# Antibody Fv variants against Antitoxin

The target is Antitoxin: MAIVVNDKIMHGEPIIKGTRVPVKIVLGSLAGGMTYDEVIEEYEVTFQDILACLEFAAKQIAEEEIHILSE

The starting Fv, with its heavy chain (HC) and light chain (LC) each numbered sequentially: VH: EVQLVESGGGLVQPGGSLRLSCAASGFTFSNKEMNWVRQAPGKGLEWVGQITLKAYGYTTHYAESVKGRFTISRDDSKNSLYLQMNSLKTEDTAVYYCARFLINSGTFDYWGQGTTVTVSS VL: DIVMTQTPLSLSVTPGQPASISCKSSQSYPEDIAKLILNWVLQKPGQSPQRLIYEVSKLASGVPDRFSGSGSGTDFTLKISRVEAEDVGVYYCMQTLNDYTFGQGTKLEIK

Co-folded model of the target and the binder:
């Protein structure tokens, strides 16, 4: 799988395998309005890497109970 | 053209405070992690700390020698990086550089010209 | 936490001769990690630091091919195949794993 945790890189954040690019950076950049092409260019990742980040996050949500806060 | 211009250096007494700025231009500042690196007179380079991106929560990391005394911040709307230095010591005397960091390459690709801080009685 | 130790700390070289600078890390890096985090920085006299080599062996833009970088594990090397007058300055290795650290620097001079 294309997402790994290495406690010696990026303080143990989940990263795209073979890079220093955290899943959080990819997903946060997209949420902030960057396009897929902009993420690819900025962080030198592939489209498959972006899909791997999305899959990782989707799996985490599917495995966790989400608590809805009254705000 | 990428430019990084530090300012705010000067003479300050031990225990004092000083705020450094770094004005960035020629690139999308909000997409780059930024760092401060210093160099004491006649000495080598010493990493001071970094600030990450909005997407990463603007997390900061510091060298042990400055933790608790220095604070890095950024204002992406002004393309500016800041270093607030409190409780200054004589060993903080140095030229302070801002440096742009490439997340994937793990490298500082551009450095500013530096601003000089002198902590002396 | 990671200490980067450079040898020698000072180097005087006749023009046209090779030079070699060693950088030793207090922590061993597998090859795939090393090529993400090991850098060389040059500070020419009176100038700001500038990137020289990143990812162990990749030359920064404008760096002549007489410079090369290599290494793995704890041991990394910068080589200049033929030293020129413009190469004078202080060379630093640097790691960017978690917190970033520089070596002590190696001053290169022409004799």
């Amino acid at each position: 799988m294309a997402i790994v945790v290495n406690d010696k890189i990026m303080h143990g954040e989940p990263i795209i395998k073979g890079t220093r690019v955290p899943v959080k950076i990819v997903l946060g950049s997209l949420a902030g309005g960057m396009t897929y092409d902009e993420v690819i260019e900025e962080y030198e990742v592939t489209f498959q890497d972006i899909l791997a980040c999305l899959e990782f996050a989707a799996k985490q949500i599917a495995e966790e109970e989400i608590h809805i806060l009254s705000e | 053209e990428v430019q990084l211009v530090e300012s705010g250096g000067g003479l300050v007494q031990p225990g004092g405070s000083l705020r450094l700025s770094c004005a960035a231009s020629g690139f999308t500042f909000s997409n780059k992690e930024m760092n401060w690196v210093r160099q004491a007179p006649g000495k080598g380079l010493e990493w001071v700390g970094q600030i990450t991106l909005k997407a990463y929560g603007y997390t900061t990391h510091y060298a042990e020698s400055v933790k608790g005394r220095f604070t890095i911040s950024r204002d992406d709307s002004k393309n500016s990086l800041y270093l607030q230095m409190n409780s200054l010591k004589t060993e903080d005397t140095a030229v302070y550089y801002c440096a742009r960091f490439l997340i994937n390459s793990g490298t500082f690709d551009y450095w500013g010209q530096g601003t000089t801080v002198t902590v002396s009685s | 936490d990671i200490v980067m130790t450079q040898t020698p700390l000072s180097l005087s070289v006749t023009p046209g001769q090779p030079a070699s600078i060693s950088c030793k890390s207090s922590q061993s890096y597998p090859e795939d990690i090393a090529k993400l985090i090991l850098n060389w920085v040059l500070q020419k006299p009176g100038q700001s630091p500038q990137r020289l080599i990143y990812e162990v062996s990749k030359l920064a833009s404008g760096v002549p091919d007489r410079f090369s970088g290599s290494g793995s594990g704890t041991d990394f090397t910068l080589k200049i195949s033929r030293v020129e007058a413009e190469d004078v300055g202080v060379y630093y290795c640097m790691q960017t794993l978690n917190d970033y650290t520089f070596g002590q620097g190696t001053k290169l001079e022409i004799k």

All structures and effects on binding described here are computed, not measured.

## CDR-H2 beside target I25

The first mutant is HC L53→E, at a CDR-H2 position where leucine rests against I25 in a target helix. The modelled interface improves greatly, and this becomes the running best.

The glutamate still lies against I25, and the new contacts appear elsewhere: HC A55 meets target S29, the HC Y56 backbone hydrogen-bonds to target K24, and HC I103 reaches target M10. Since E53 forms no salt bridge, the likely benefit is that removing leucine lets the surrounding loops settle better.

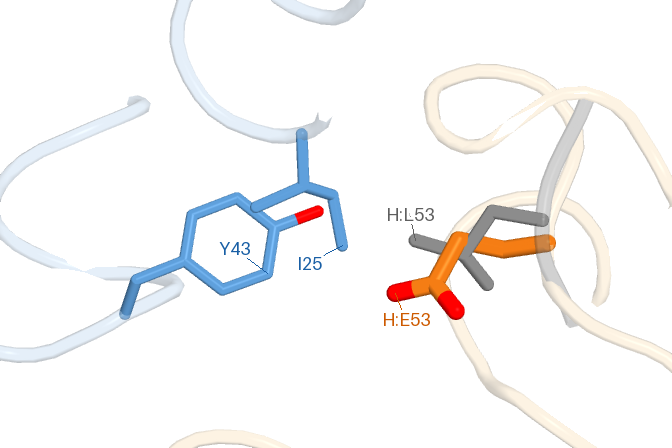
HC L53→E near target I25 and Y43, with the old side chain in gray, the new one in orange and target residues in blue. In every panel, a dashed line is a polar contact in that particular model; the description keeps to bonds found in a majority of the models.

## CDR-H3 between target R20 and E44

HC G106→D puts an acid in place of a glycine that only grazes target R20. This mutant comes out behind the running best in the prediction, so glycine stays.

The aspartate forms a salt bridge with R20, and HC N104 and LC L97 gain contacts. However, HC F101 loses its hold on R20, while HC I103 loses both its backbone hydrogen bond to R20 and its contact with target P22. The charge pair probably costs more in disturbed loop geometry than it returns.

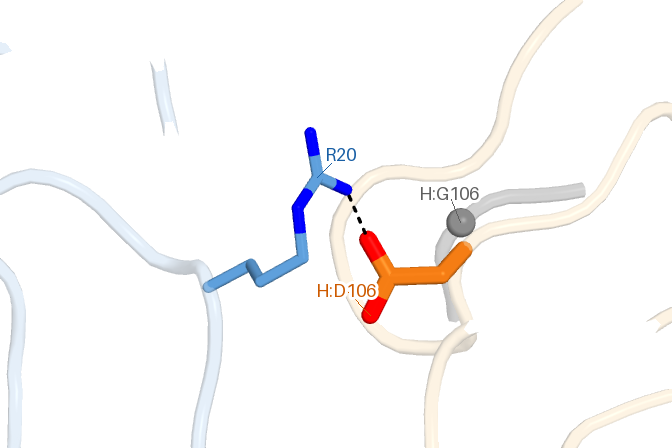
HC G106→D shown with target R20.

HC L102 also makes only marginal contact with target R20. With HC L102→E, the modelled interaction gets much weaker, and leucine is retained.

The glutamate finds no lasting partner. HC Y56 and HC I103 both leave target I25, and LC I33 leaves target I9, although HC A55 and LC L36 pick up contacts with I25 and I9, respectively. Leucine may support the shape of CDR-H3 in a way that a charged side chain cannot.

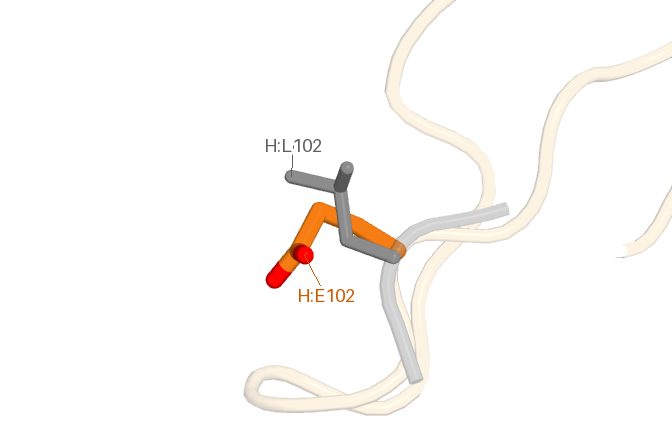
HC L102→E, with no target residue close enough to be drawn.

HC G106→R places a long, positive side chain where glycine skims target R20. The replacement is predicted to destabilize the complex severely and is dropped.

The model cannot place this mutant on the target reliably, so there are no contacts to interpret. Repulsion from R20 could contribute, but because aspartate also does poorly, a need for glycine's small size or backbone freedom fits better.

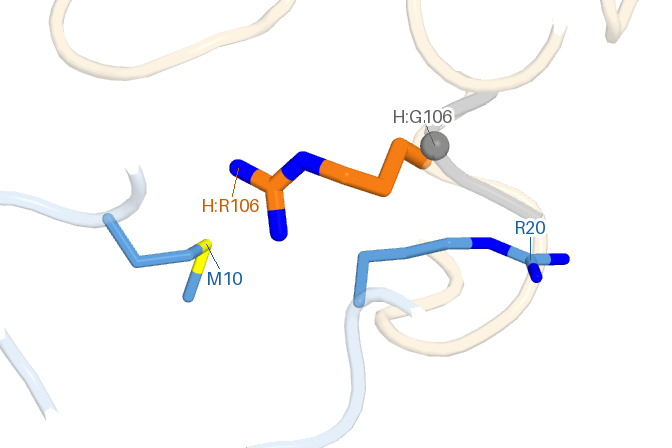
HC G106→R shown with target M10 and R20.

Next door, HC S105→H replaces a serine that brushes target R20. The mutant scores above the running best and takes its place.

H105 hydrogen-bonds to target E44. HC N104 gives up its own bond to E44 and bonds to the backbone of target Y43 instead, while the LC L36 backbone gains a bond to R20. The larger side chain plausibly spans a gap that serine cannot, allowing its neighbor to shift.

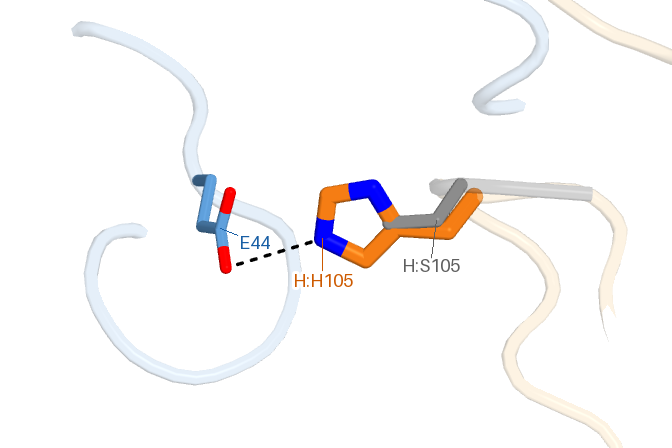
HC S105→H shown with target E44.

HC H105→E exchanges that histidine, with its hydrogen bond to target E44, for an acid. The prediction is essentially level with the running best, which keeps H105.

The glutamate sits close to the like charge of E44, and HC N104 switches from the target Y43 backbone back to E44. That restored bond may offset some repulsion. It also seems that the histidine's particular hydrogen bond is dispensable.

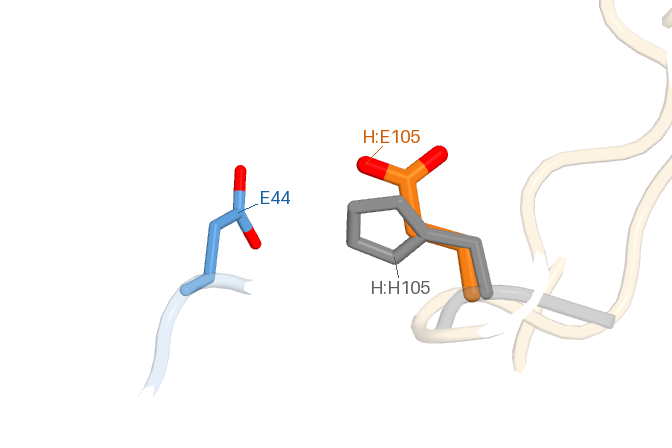
HC H105→E shown with target E44.

## CDR-L3 along target K8 to M10

In LC L97→G, the outgoing leucine leans on target K8 and I9 and shares a backbone-to-backbone hydrogen bond with target M10. The modelled interaction gets stronger, and G97 joins HC E53 and HC H105 in the running best.

The bond to M10 survives. LC Q27 now touches K8, the LC S28 backbone hydrogen-bonds to it, and LC N98 moves a hydrogen bond from the backbone of K8 to that of target D7. Removing the side chain apparently makes room for this target loop to meet CDR-L1.

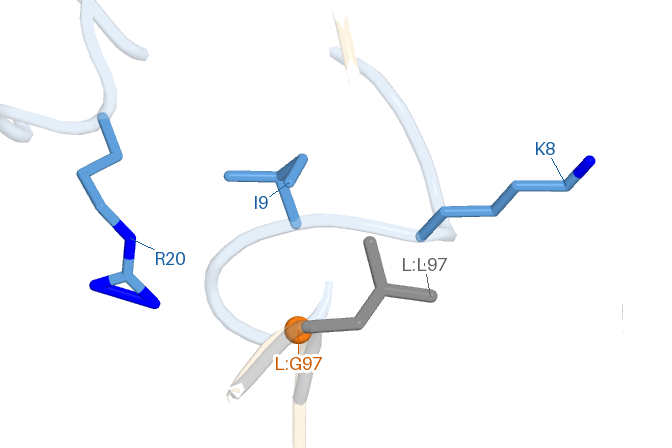
LC L97→G shown with target K8, I9 and R20.

## CDR-H2 over target P22 to I25

HC Y56→N removes an aromatic ring that covers target P22, K24 and I25, at a position whose backbone also bonds to K24. The modelled interface neither improves nor deteriorates appreciably, and tyrosine stays.

Asparagine keeps only the I25 contact, and HC A55 now touches I25 too. That may compensate in part, but the ring seems to contribute less than its broad footprint suggests.

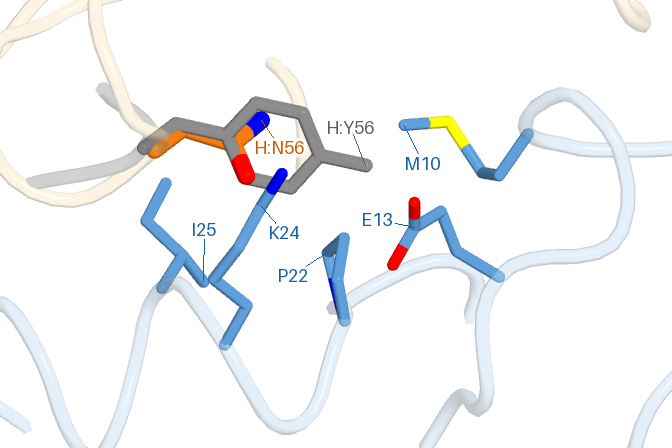
HC Y56→N shown with target M10, E13, P22, K24 and I25.

## The light-chain loops and the CDR-H3 contact with target E44

LC I33→D puts a charge in CDR-L1, where isoleucine sits against target I9. It scores about the same as the running best and is not carried forward.

The aspartate gives up I9 and hydrogen-bonds to target N6. With both polar and nonpolar partners in reach, this looks like an even trade.

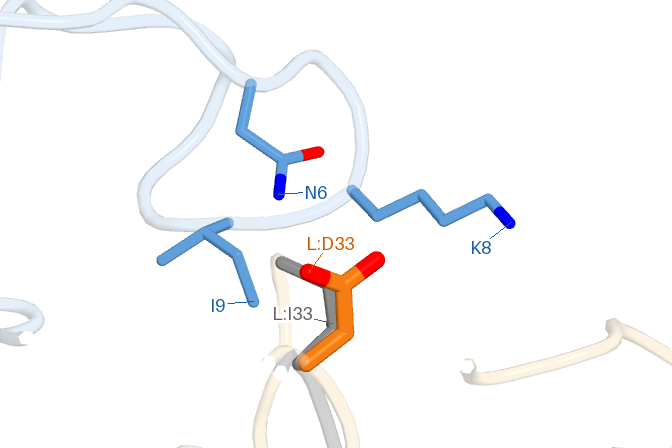
LC I33→D shown with target N6, K8 and I9.

LC D99→S takes the charge off a CDR-L3 residue that has only glancing contact with target H11. Predicted stability hardly moves, so aspartate remains.

Serine engages H11 just as lightly, which suggests that neither side chain does much for the interface.

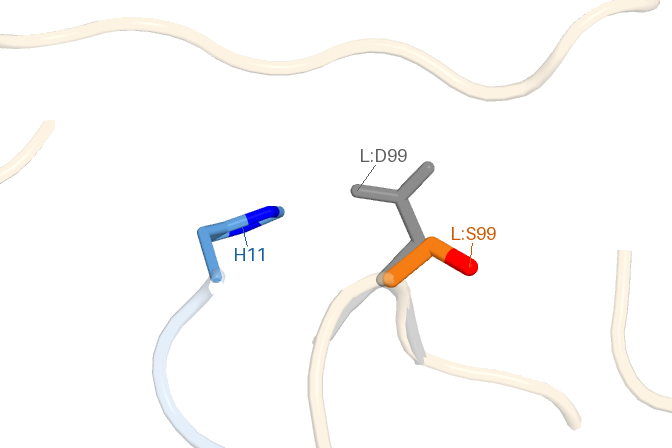
LC D99→S shown with target H11.

Back in CDR-H3, HC H105→R replaces the histidine that hydrogen-bonds to target E44. The mutant ties with the running best in the prediction, and histidine is kept.

Arginine forms a salt bridge with E44, to no evident advantage. Histidine, glutamate and arginine all fare similarly, so the gain over serine probably has more to do with size or reach than with charge.

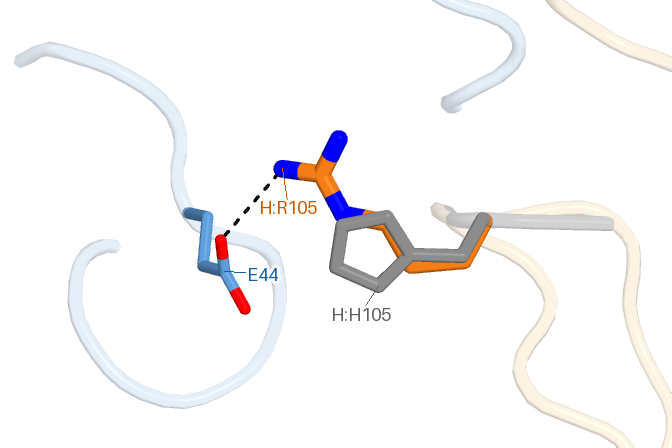
HC H105→R shown with target E44.

LC T96→S trims a methyl group from a CDR-L3 residue whose backbone hydrogen-bonds to target R20. The modelled interaction is about as strong as before, and threonine stays.

Serine makes the same bond. A main-chain contact can tolerate a conservative replacement if the loop holds its shape, which is presumably the case here.

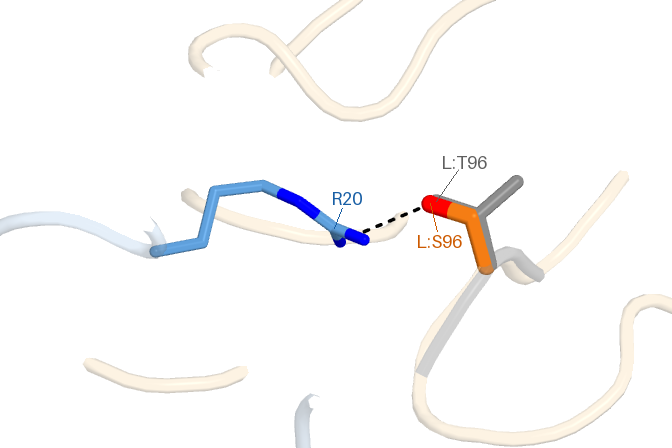
LC T96→S shown with target R20.

LC Y29→H changes a CDR-L1 tyrosine that scarcely reaches target K8. This mutant comes out neither ahead nor behind in the prediction, leaving the running best as it is.

Histidine has no persistent target contact, and LC Q27 slips off K8. Neither light contact appears essential, so the Q27 contact alone is unlikely to explain the benefit of LC G97.

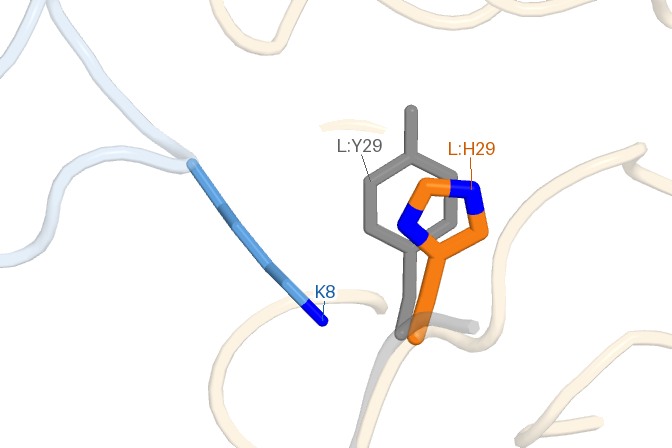
LC Y29→H shown with target K8.

## CDR-H2 against the target helix at K24 and I25

HC Y56→T puts a short, branched residue in place of the tyrosine that spans target P22, K24 and I25 and bonds to K24 through its backbone. The complex is predicted to be about equally stable, and Y56 is retained.

Threonine touches K24 and I25 but lacks the P22 contact and the backbone bond. HC I103 also loses I25, and HC N104 loses its bond to the target Y43 backbone. The contacts do not explain why these losses cost so little, though the result agrees with the asparagine mutant.

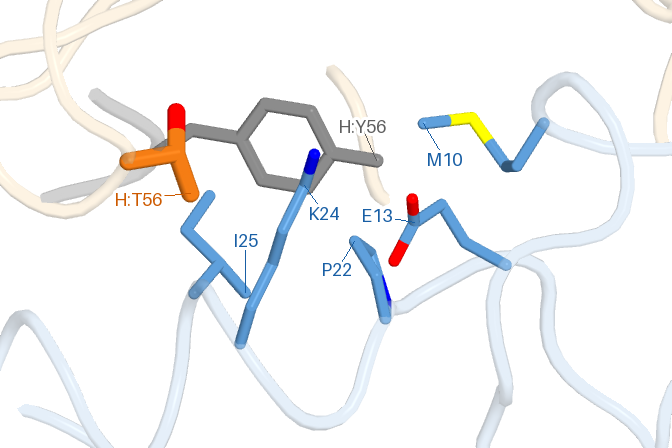
HC Y56→T shown with target M10, E13, P22, K24 and I25.

HC E53→P swaps the glutamate lying against target I25 for a rigid, uncharged ring. It scores roughly level with the running best, so glutamate stays.

Proline keeps the I25 contact, while LC L36 loses its contact with target I9 and its backbone bond to target R20. Negative charge is evidently not required at HC 53, which supports the idea that the earlier gain comes mainly from removing a poorly fitting leucine.

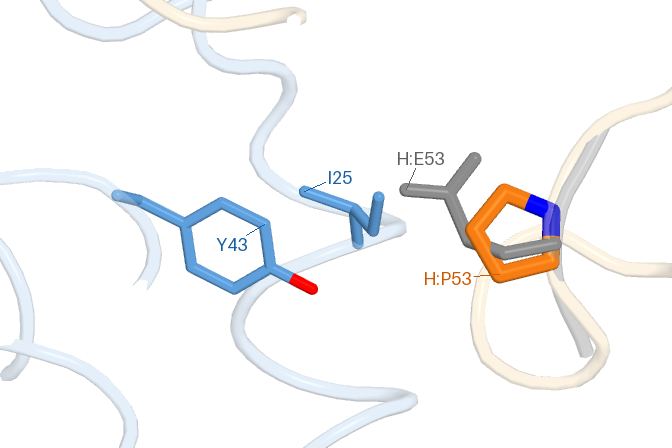
HC E53→P shown with target I25 and Y43.

## The interface as a whole

The overall best design combines HC L53→E, HC S105→H and LC L97→G. It comes out far ahead of the starting Fv in the prediction, and its interface is modelled with confidence.

Its sequence is: VH: EVQLVESGGGLVQPGGSLRLSCAASGFTFSNKEMNWVRQAPGKGLEWVGQITEKAYGYTTHYAESVKGRFTISRDDSKNSLYLQMNSLKTEDTAVYYCARFLINHGTFDYWGQGTTVTVSS VL: DIVMTQTPLSLSVTPGQPASISCKSSQSYPEDIAKLILNWVLQKPGQSPQRLIYEVSKLASGVPDRFSGSGSGTDFTLKISRVEAEDVGVYYCMQTGNDYTFGQGTKLEIK

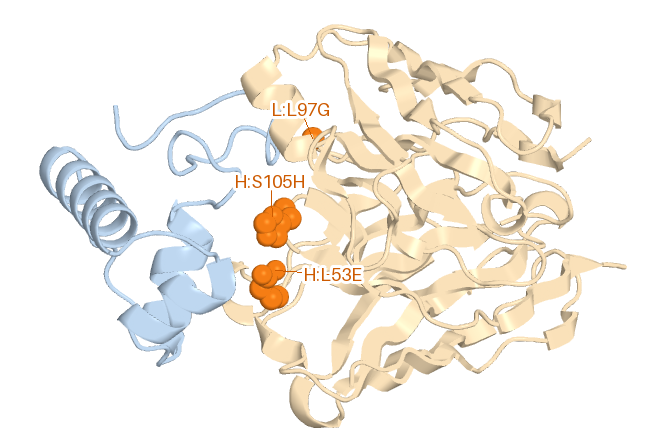
The whole final complex, with the target in pale blue, the binder in pale orange and the replacements HC L53→E, HC S105→H and LC L97→G as orange spheres.

Around target R20, the predictions favor preserving the backbone hydrogen bonds from HC I103, LC L36 and LC T96, with the nonpolar I103 side chain nestled among target M10, P22, I25 and Y43. They favor leucine at HC 102 and glycine at HC 106. Charged replacements there are the ones to avoid, even when one forms a salt bridge with R20.

Along target D7 to H11, the model prefers glycine to leucine at LC 97, beside an LC N98 that hydrogen-bonds to the target backbone. Near target E42 to E44, HC K32 supplies a salt bridge and HC N104 a hydrogen bond, while HC 105 does best with a polar side chain larger than serine, of either charge. The roles of HC K32, I103 and N104 and of LC L36 and N98 rest on modelled contacts alone, since none is replaced here.

Against target I25, the predictions favor glutamate or proline over leucine at HC 53 and accept smaller polar residues at HC 56. LC 29, 33, 96 and 99 also tolerate the replacements tried. Overall, the predictions favor side chains that let the loops fit the target over those that simply add an opposite charge.